The target was a bacterial DUF1653 domain-containing protein: MGEKKLGKYIHYKGNLYEIIAFGKHSENLEDMVIYKALYESEEFGKDMIWIRPEKNFFEMVEINGIKKARFTFLE

The starting antibody Fv, numbered sequentially along each chain, was: VH: EVQLQQSGAELVRPGALVKLSCKASGFTYTKNVTHWVKQRPEQGLEWIGRIFSGSGKTIYDPKFQGKASITADTSSNTAYLQLSSLTSEDTAVYYCARDSDEGLNYVMQYWGQGTSVTVSS VL: DIQMTQSPASLSVSVGETVTITCRASENIDVFLAWYQQKQGKSPQLLVYAARYLLDGVPSRFSGSGSGTQYSLKINSLQSEDFGNYYCQHIHYDSPNTFGGGTKLEIK

Folding the sequences together gives this model.
């Protein structure tokens, strides 16, 4: 928990991602995670690069009454 | 409850063609990845290929190029495996398998019961 | 394409022992690896994906590990229901999804 590391992660829905960088939102200075999908989807194609707030990336979520990490570190 | 229901056993002659089906039920999403796997008697698992049902995009193991044809019908939530020019080497149980309902991690979480194909002269 | 070499081919052990099954890839497959169990007369069942992520409902005595070209499945305190065949598989969206040759786990 709270371990900000580059590397591979599993989203709680089972999709694989890789954090490739940490950065700052240039206007509001919010800490951001830059991460790559390790899959192909019809909507977004291969290896889409996503960005979300760091706080949101590392938070716990509630799924069907059970708390899970939004993303779980693999390596 | 999620389920993959495969078509019944096939007894066929060499040189024939067979088309196997795999109907998915209990899934929320109809567009998903479906795999086909071969297992000869007393042998290991051989991956044949997969299809992304939404686009129809397929990938095959090179050993099955020209032997296998994978298709899908999104409206009936059914995937198909067609095997051509059958020989005794094609005698096997054939499984279909699918990824999770929400994931695109390409693992085979859900499996059909298998379809036995017997090629005999 | 990528070759998966699994060892041992068979193993005879007693209930309560600890077992390690290995899988070697012919090239770096990153974490794109899954483990399956197949009991006699049944369809295979997924145990582990992404090399080390245990599927919900799989007993915690199972664990996956490895990176690069070398991967392992470990079973601690083996139970009678754990006997059967085990397969590793390379899983990637852009390549063939090759299985290892399998490991038959038998009661001693």
């Amino acid at each position: 928990m709270g371990e900000k590391k580059l590397g591979k992660y599993i989203h709680y829905k089972g999709n694989l991602y890789e954090i490739i960088a940490f950065g700052k939102h240039s206007e509001n200075l919010e800490d951001m995670v830059i991460y790559k999908a390790l899959y192909e989807s019809e909507e977004f194609g291969k290896d889409m690069i996503w960005i979300r707030p760091e706080k949101n990336f590392f938070e716990m979520v509630e799924i069907n009454g059970i708390k899970k990490a939004r993303f779980t570190f693999l390596e | 409850e999620v389920q993959l229901q495969q078509s019944g056993a096939e007894l066929v002659r060499p040189g024939a063609l067979v088309k196997l089906s795999c109907k998915a039920s209990g899934f929320t999403y109809t567009k998903n990845v479906t795999h086909w796997v071969k297992q000869r008697p007393e042998q290991g698992l051989e991956w044949i290929g997969r299809i992304f049902s939404g686009s129809g995009k397929t990938i095959y193991d090179p050993k099955f190029q020209g032997k296998a044809s994978i298709t899908a019908d999104t409206s009936s939530n059914t995937a198909y495996l067609q095997l051509s020019s059958l020989t005794s080497e094609d005698t096997a149980v054939y499984y279909c398998a699918r990824d999770s309902d929400e994931g695109l991690n390409y693992v085979m979480q859900y499996w059909g019961q298998g379809t036995s194909v017997t090629v005999s002269s | 394409d990528i070759q998966m070499t699994q060892s041992p081919a068979s193993l005879s052990v007693s209930v309560g022992e600890t077992v390690t099954i290995t899988c070697r890839a012919s090239e770096n497959i990153d974490v794109f690896l899954a483990w399956y169990q197949q009991k006699q007369g049944k369809s295979p069942q997924l145990l582990v994906y992404a090399a080390r992520y245990l599927l919900d409902g799989v007993p915690s005595r199972f664990s996956g590990s490895g990176s690069g070209t070398q991967y392992s499945l470990k079973i601690n305190s083996l139970q009678s229901e754990d006997f059967g065949n085990y397969y590793c598989q390379h899983i990637h969206y852009d390549s063939p999804n090759t299985f290892g040759g399998g490991t038959k786990l038998e009661i001693k």

All structures and changes in binding described here were computed, and none was checked by measurement.

## Mutant 1

Light-chain D30Q and Y93E replaced an aspartate salt-bridged to target K8 and a tyrosine that lay against target L38, Y39, E40 and K46 while hydrogen-bonding to D47. Predicted affinity fell sharply from the starting design. No reliable pose emerged, but glutamate plausibly suited the acidic neighbours E40 and D47 poorly.

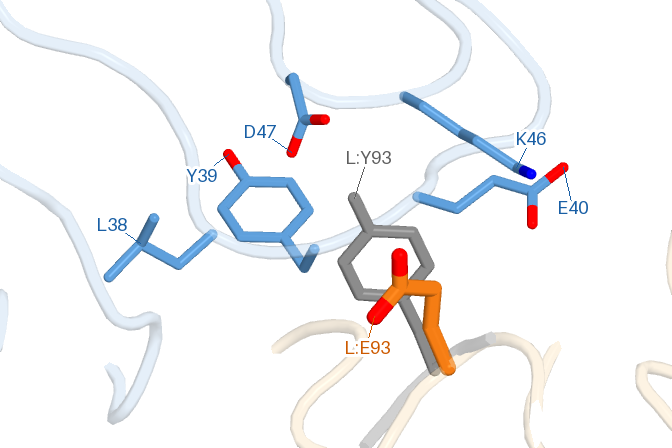
Light-chain Y93E overlaid on the earlier pose, with the old side chain gray, the new orange, and target L38, Y39, E40, K46 and D47 blue. Dashes in these pictures mark polar contacts in a single prediction; the description keeps to bonds found in a majority of the models.

## Mutant 2

Light-chain F32K and D94F removed a ring resting on target L16 and L38 and a salt bridge to target K46. The mutant ranked far worse and could not be placed confidently. Putting a charge against leucines was a likely cost.

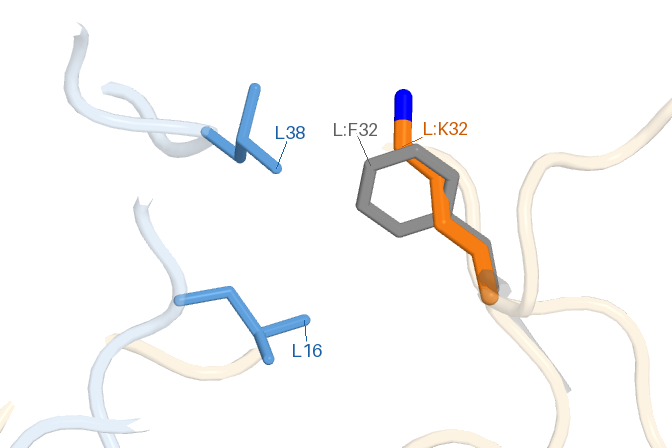
Light-chain F32K overlaid on the earlier pose, with target L16 and L38.

## Mutant 3

Light-chain D30E and V31A altered neighbours facing target K8 and E75: the aspartate paired with K8 but sat near E75, and the valine touched both. The pair underperformed in silico. Its pose was uncertain, though it may have kept the acid repulsion while losing packing.

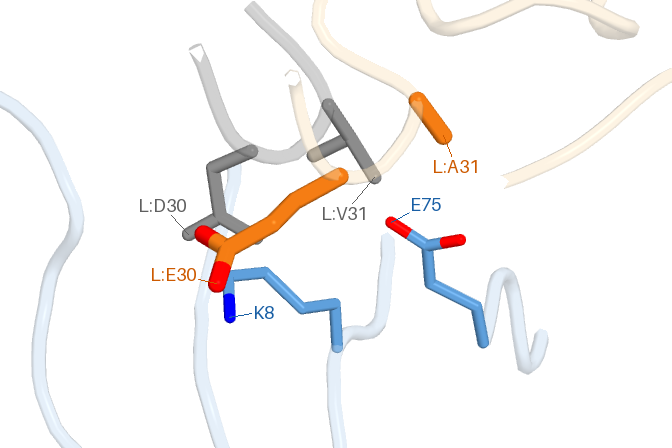
Light-chain D30E and V31A beside target K8 and E75.

## Mutant 4

Heavy-chain F52Y added a hydroxyl to the ring against target E42, while light-chain V31N replaced the valine on target K8 and E75. Predicted affinity dropped steeply. Without a dependable pose, poorer packing by the polar asparagine remained only a guess.

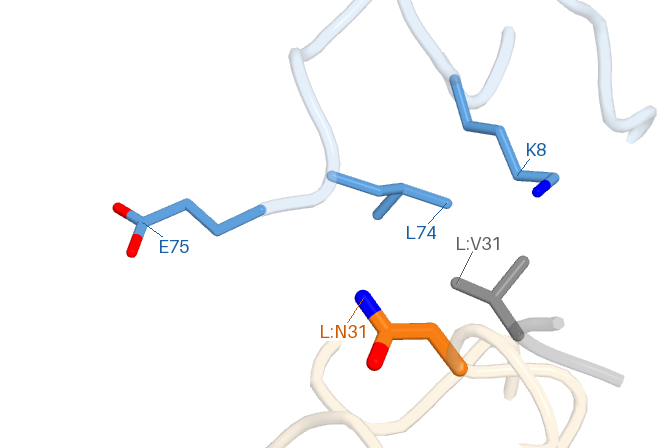
Light-chain V31N with target K8, L74 and E75.

## Mutant 5

Heavy-chain G103S changed a glycine grazing target K13 and N15, and light-chain Y93F removed the hydroxyl from the tyrosine bonded to target D47. This mutant ranked far worse, with no settled pose. Either the lost hydrogen bond or a more constrained CDR-H3 backbone could have been responsible.

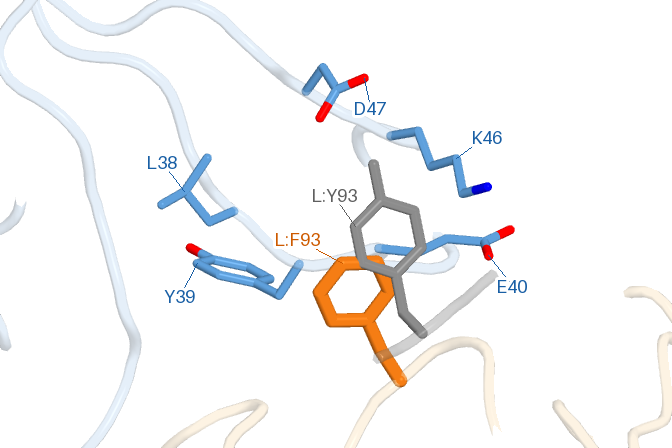
Light-chain Y93F among target L38, Y39, E40, K46 and D47.

## Mutant 6

Heavy-chain F52K and S55T both faced target E42, which the phenylalanine packed against and the serine held through a backbone hydrogen bond. The combination underperformed badly in silico. No trustworthy pose explained why, although E42 may have needed close packing here more than another positive charge.

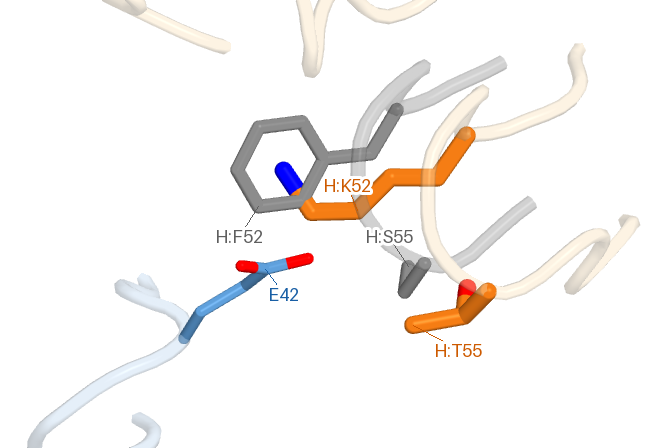
Heavy-chain F52K and S55T beside target E42.

## Mutant 7

Heavy-chain L104W enlarged a residue that touched target Y39 and S41 and made a backbone hydrogen bond to N15. Light-chain D94L removed the salt bridge to target K46. Predicted affinity hardly moved, and the starting design remained the running best. Tryptophan reproduced the old contacts, while the new leucine only brushed K46. The bridge seemed dispensable, unless the larger ring compensated for it.

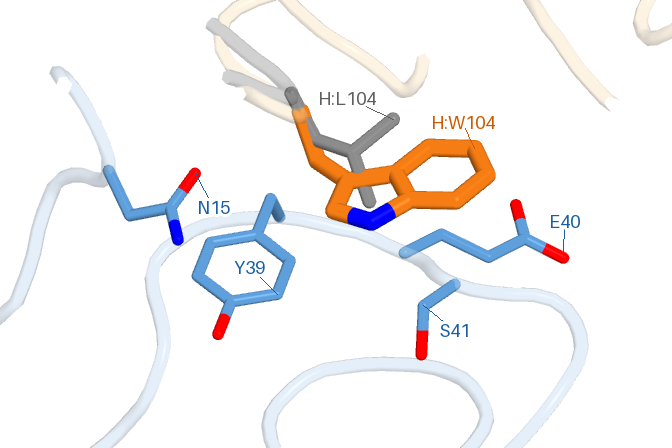
Heavy-chain L104W with target N15, Y39, E40 and S41.

## Mutant 8

Light-chain D30S replaced the acid between target K8 and E75, and light-chain Y53V shrank a CDR-L2 residue lying on target I10 and L74. Predicted affinity rose, and both substitutions entered the running best. Serine hydrogen-bonded to K8 and E75 alike, while valine kept only I10. Trading a salt bridge for neutral bonds without repulsion from E75 probably helped, though neither substitution was tested alone.

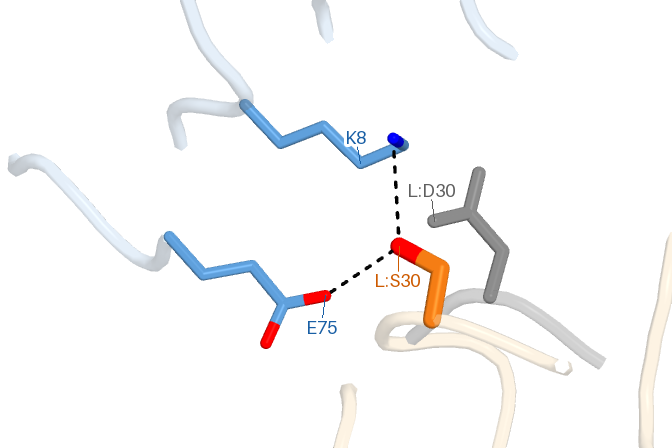
Light-chain D30S with target K8 and E75.

## Mutant 9

Heavy-chain S55N changed the serine bonded to target E42. Light-chain R52G removed an arginine that packed against target L74, hydrogen-bonded to its backbone and paired with E75. The mutant ranked far worse than the new running best. Its pose was unresolved, but glycine could hardly have replaced those side-chain contacts.

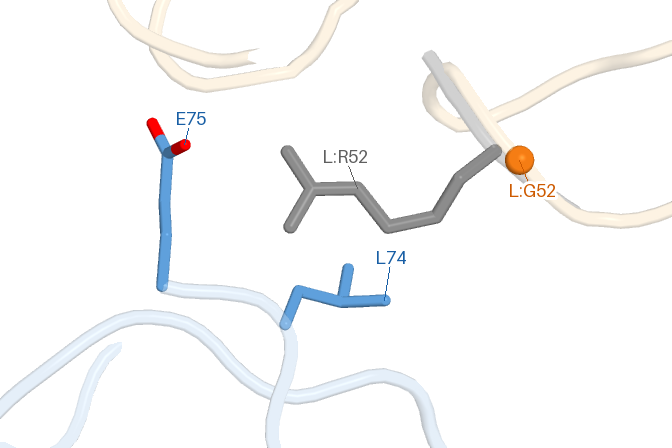
Light-chain R52G overlaid on the earlier pose, with target L74 and E75.

## Mutant 10

Light-chain S30Y and V53I enlarged the serine bonded to target K8 and E75 and the valine on target I10. A large fall in predicted affinity followed. Crowding by the tyrosine was plausible, but there was no reliable pose to show it.

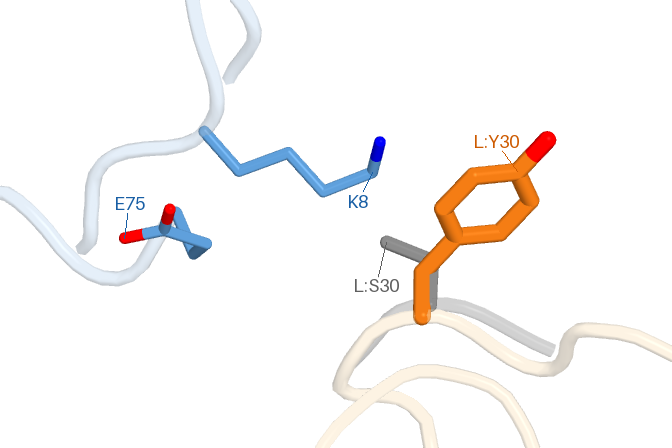
Light-chain S30Y beside target K8 and E75.

## Mutant 11

Heavy-chain K31R altered a lysine resting on target E42, and light-chain Y93L replaced the tyrosine spanning target L38, Y39, K46 and D47. The pair ranked worse. Arginine gained a salt bridge to E42, but leucine reached only target Y39 and E40. Losing the ring's broad contact and its hydrogen bond to D47 probably outweighed the gain.

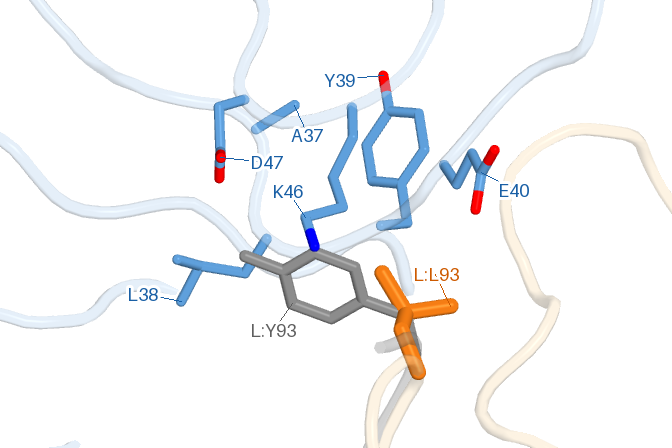
Light-chain Y93L with target A37, L38, Y39, E40, K46 and D47.

## Mutant 12

Heavy-chain F52Y, at the ring now against target E40 and E42, was combined with light-chain R52Y, at the arginine on target L74 and E75. The ranking was about level, and neither was kept. The heavy-chain tyrosine retained E42, and the light-chain tyrosine covered L74 and hydrogen-bonded to E75, apparently standing in for arginine. This tolerance of F52Y cast suspicion on light-chain V31N in mutant 4, although the backgrounds differed.

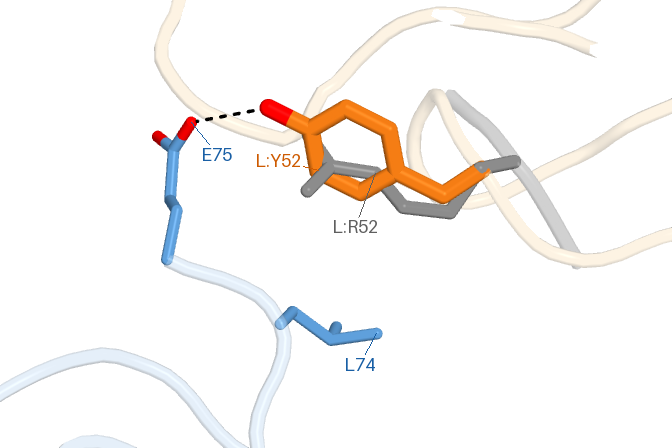
Light-chain R52Y against target L74 and E75.

## Mutant 13

Heavy-chain F52M replaced that same ring on target E40 and E42. Heavy-chain N105S shortened an asparagine that touched target N15 and bonded to the G14 backbone. The mutant outperformed the running best in silico and took its place. Methionine lay along target E40, S41 and E42, heavy-chain R50 gained a salt bridge to E40, and serine merely grazed N15. A flexible, uncharged side chain may have followed this loop better, though the credit could not be divided.

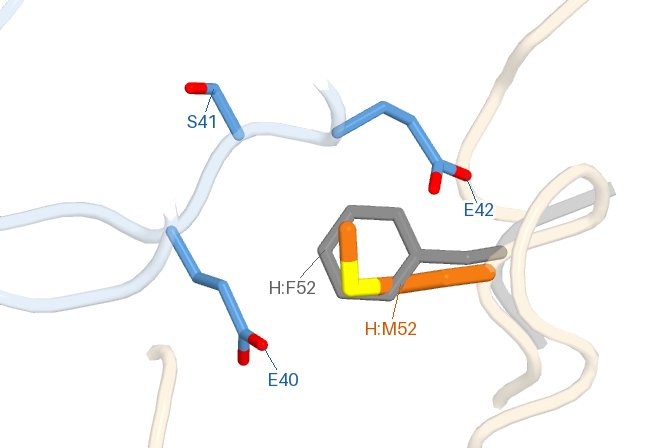
Heavy-chain F52M with target E40, S41 and E42.

## Mutant 14

Heavy-chain S53T and S100G changed one serine that scarcely reached target E42 and another with no persistent target contact. Predicted affinity rose, making this the running best. Neither new residue engaged the target any further. Heavy-chain L104 gained a backbone hydrogen bond to target N15, while the heavy-chain R50 bridge disappeared and light-chain F32 left target L16. These contacts did not clearly explain the gain, which may have come from altered loop shape.

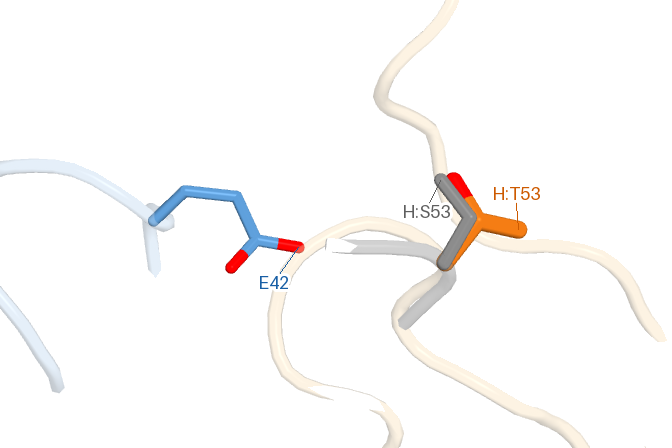
Heavy-chain S53T near target E42.

## Mutant 15

Heavy-chain S105G removed a serine that by now hydrogen-bonded to target N15 and touched Y39, while light-chain F32R replaced the ring on target L38. The mutant ranked far worse. Glycine kept only a backbone bond to N15. Arginine reached target L16 and the L38 backbone, but light-chain S30, V31 and A50 each lost a contact. As with lysine earlier, a charge seemed ill suited to this leucine patch.

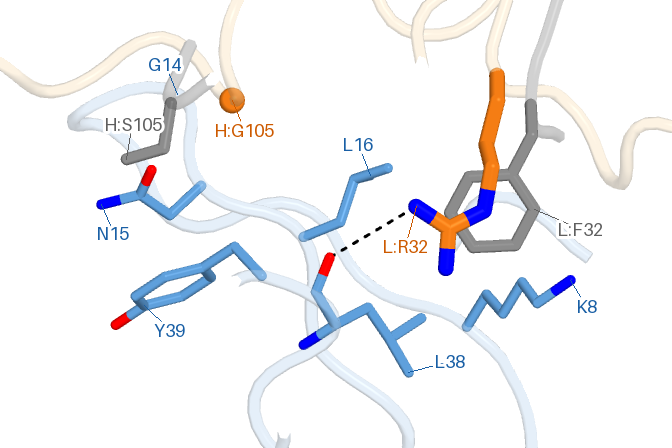
Heavy-chain S105G and light-chain F32R with target K8, G14, N15, L16, L38 and Y39.

## Mutant 16

Heavy-chain K57R and L104N changed the lysine paired with target E40 and the leucine now resting on target G14. Predicted affinity fell. Arginine preserved the salt bridge, and asparagine kept the backbone bond to target N15 but lost G14. Since tryptophan had been tolerated there, reduced hydrophobic packing was the likelier cause.

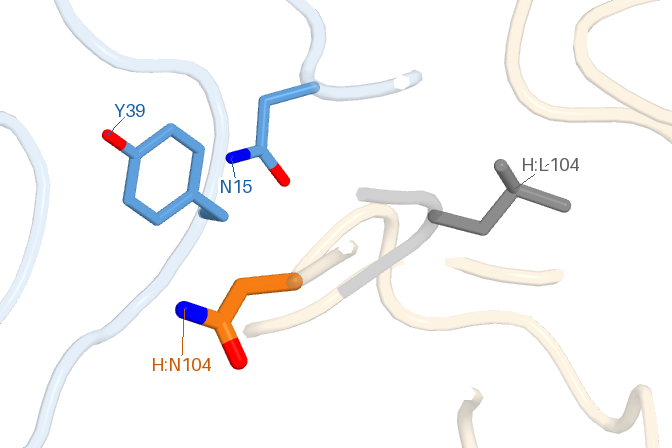
Heavy-chain L104N with target N15 and Y39, the old binder overlaid on the new pose.

## Mutant 17

Heavy-chain S105A and light-chain S30N replaced the serine on target N15 and Y39 and the serine bonded to target K8 and E75. The mutant matched the running best in silico and was not carried forward. Alanine kept the backbone bond and Y39 packing, suggesting that the hydroxyl mattered little. Asparagine only skimmed K8 and E75, so shedding the original acid may have counted for more than serine's hydrogen bonds.

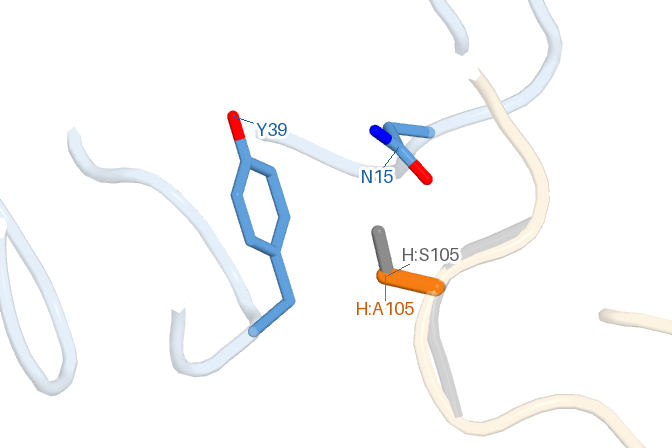
Heavy-chain S105A with target N15 and Y39.

## What the predictions favored

Mutant 14 was the overall best, ranking far better than the start with a confidently modelled interface. It carried heavy-chain F52M, S53T, S100G and N105S, and light-chain D30S and Y53V.

Its sequence was: VH: EVQLQQSGAELVRPGALVKLSCKASGFTYTKNVTHWVKQRPEQGLEWIGRIMTGSGKTIYDPKFQGKASITADTSSNTAYLQLSSLTSEDTAVYYCARDGDEGLSYVMQYWGQGTSVTVSS VL: DIQMTQSPASLSVSVGETVTITCRASENISVFLAWYQQKQGKSPQLLVYAARVLLDGVPSRFSGSGSGTQYSLKINSLQSEDFGNYYCQHIHYDSPNTFGGGTKLEIK

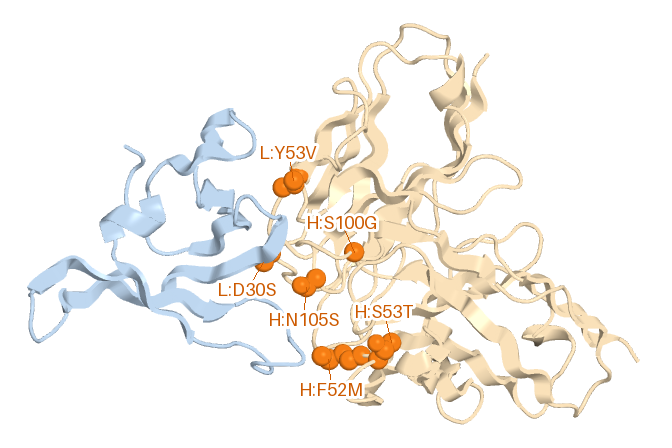
The whole final complex, with the target pale blue, the binder pale orange and side chains differing from the start as orange spheres.

Because substitutions came in pairs, each positional preference was an inference. On the light chain, the predictions favored a small, neutral polar residue at 30 between target K8 and E75, valines at 31 and 53, and phenylalanine at 32 against target L38. Light-chain 52 suited a large side chain that could cover target L74 and bond to E75. Light-chain Y93 offered both a ring for packing and a hydroxyl for target D47, and every mutant lacking it ranked worse.

On the heavy chain, they favored methionine at 52 along target E40 to E42, supported by S55 and a positive charge at 57. Heavy-chain 104 suited a hydrophobic residue and 105 serine or alanine, both making backbone bonds to target N15, while heavy-chain T53 and G100 together seemed to help indirectly. The changes to avoid were acids or bulky rings at light-chain 30, positive charge at light-chain 32, glycine at light-chain 52, and small polar replacements for light-chain V31 or heavy-chain L104.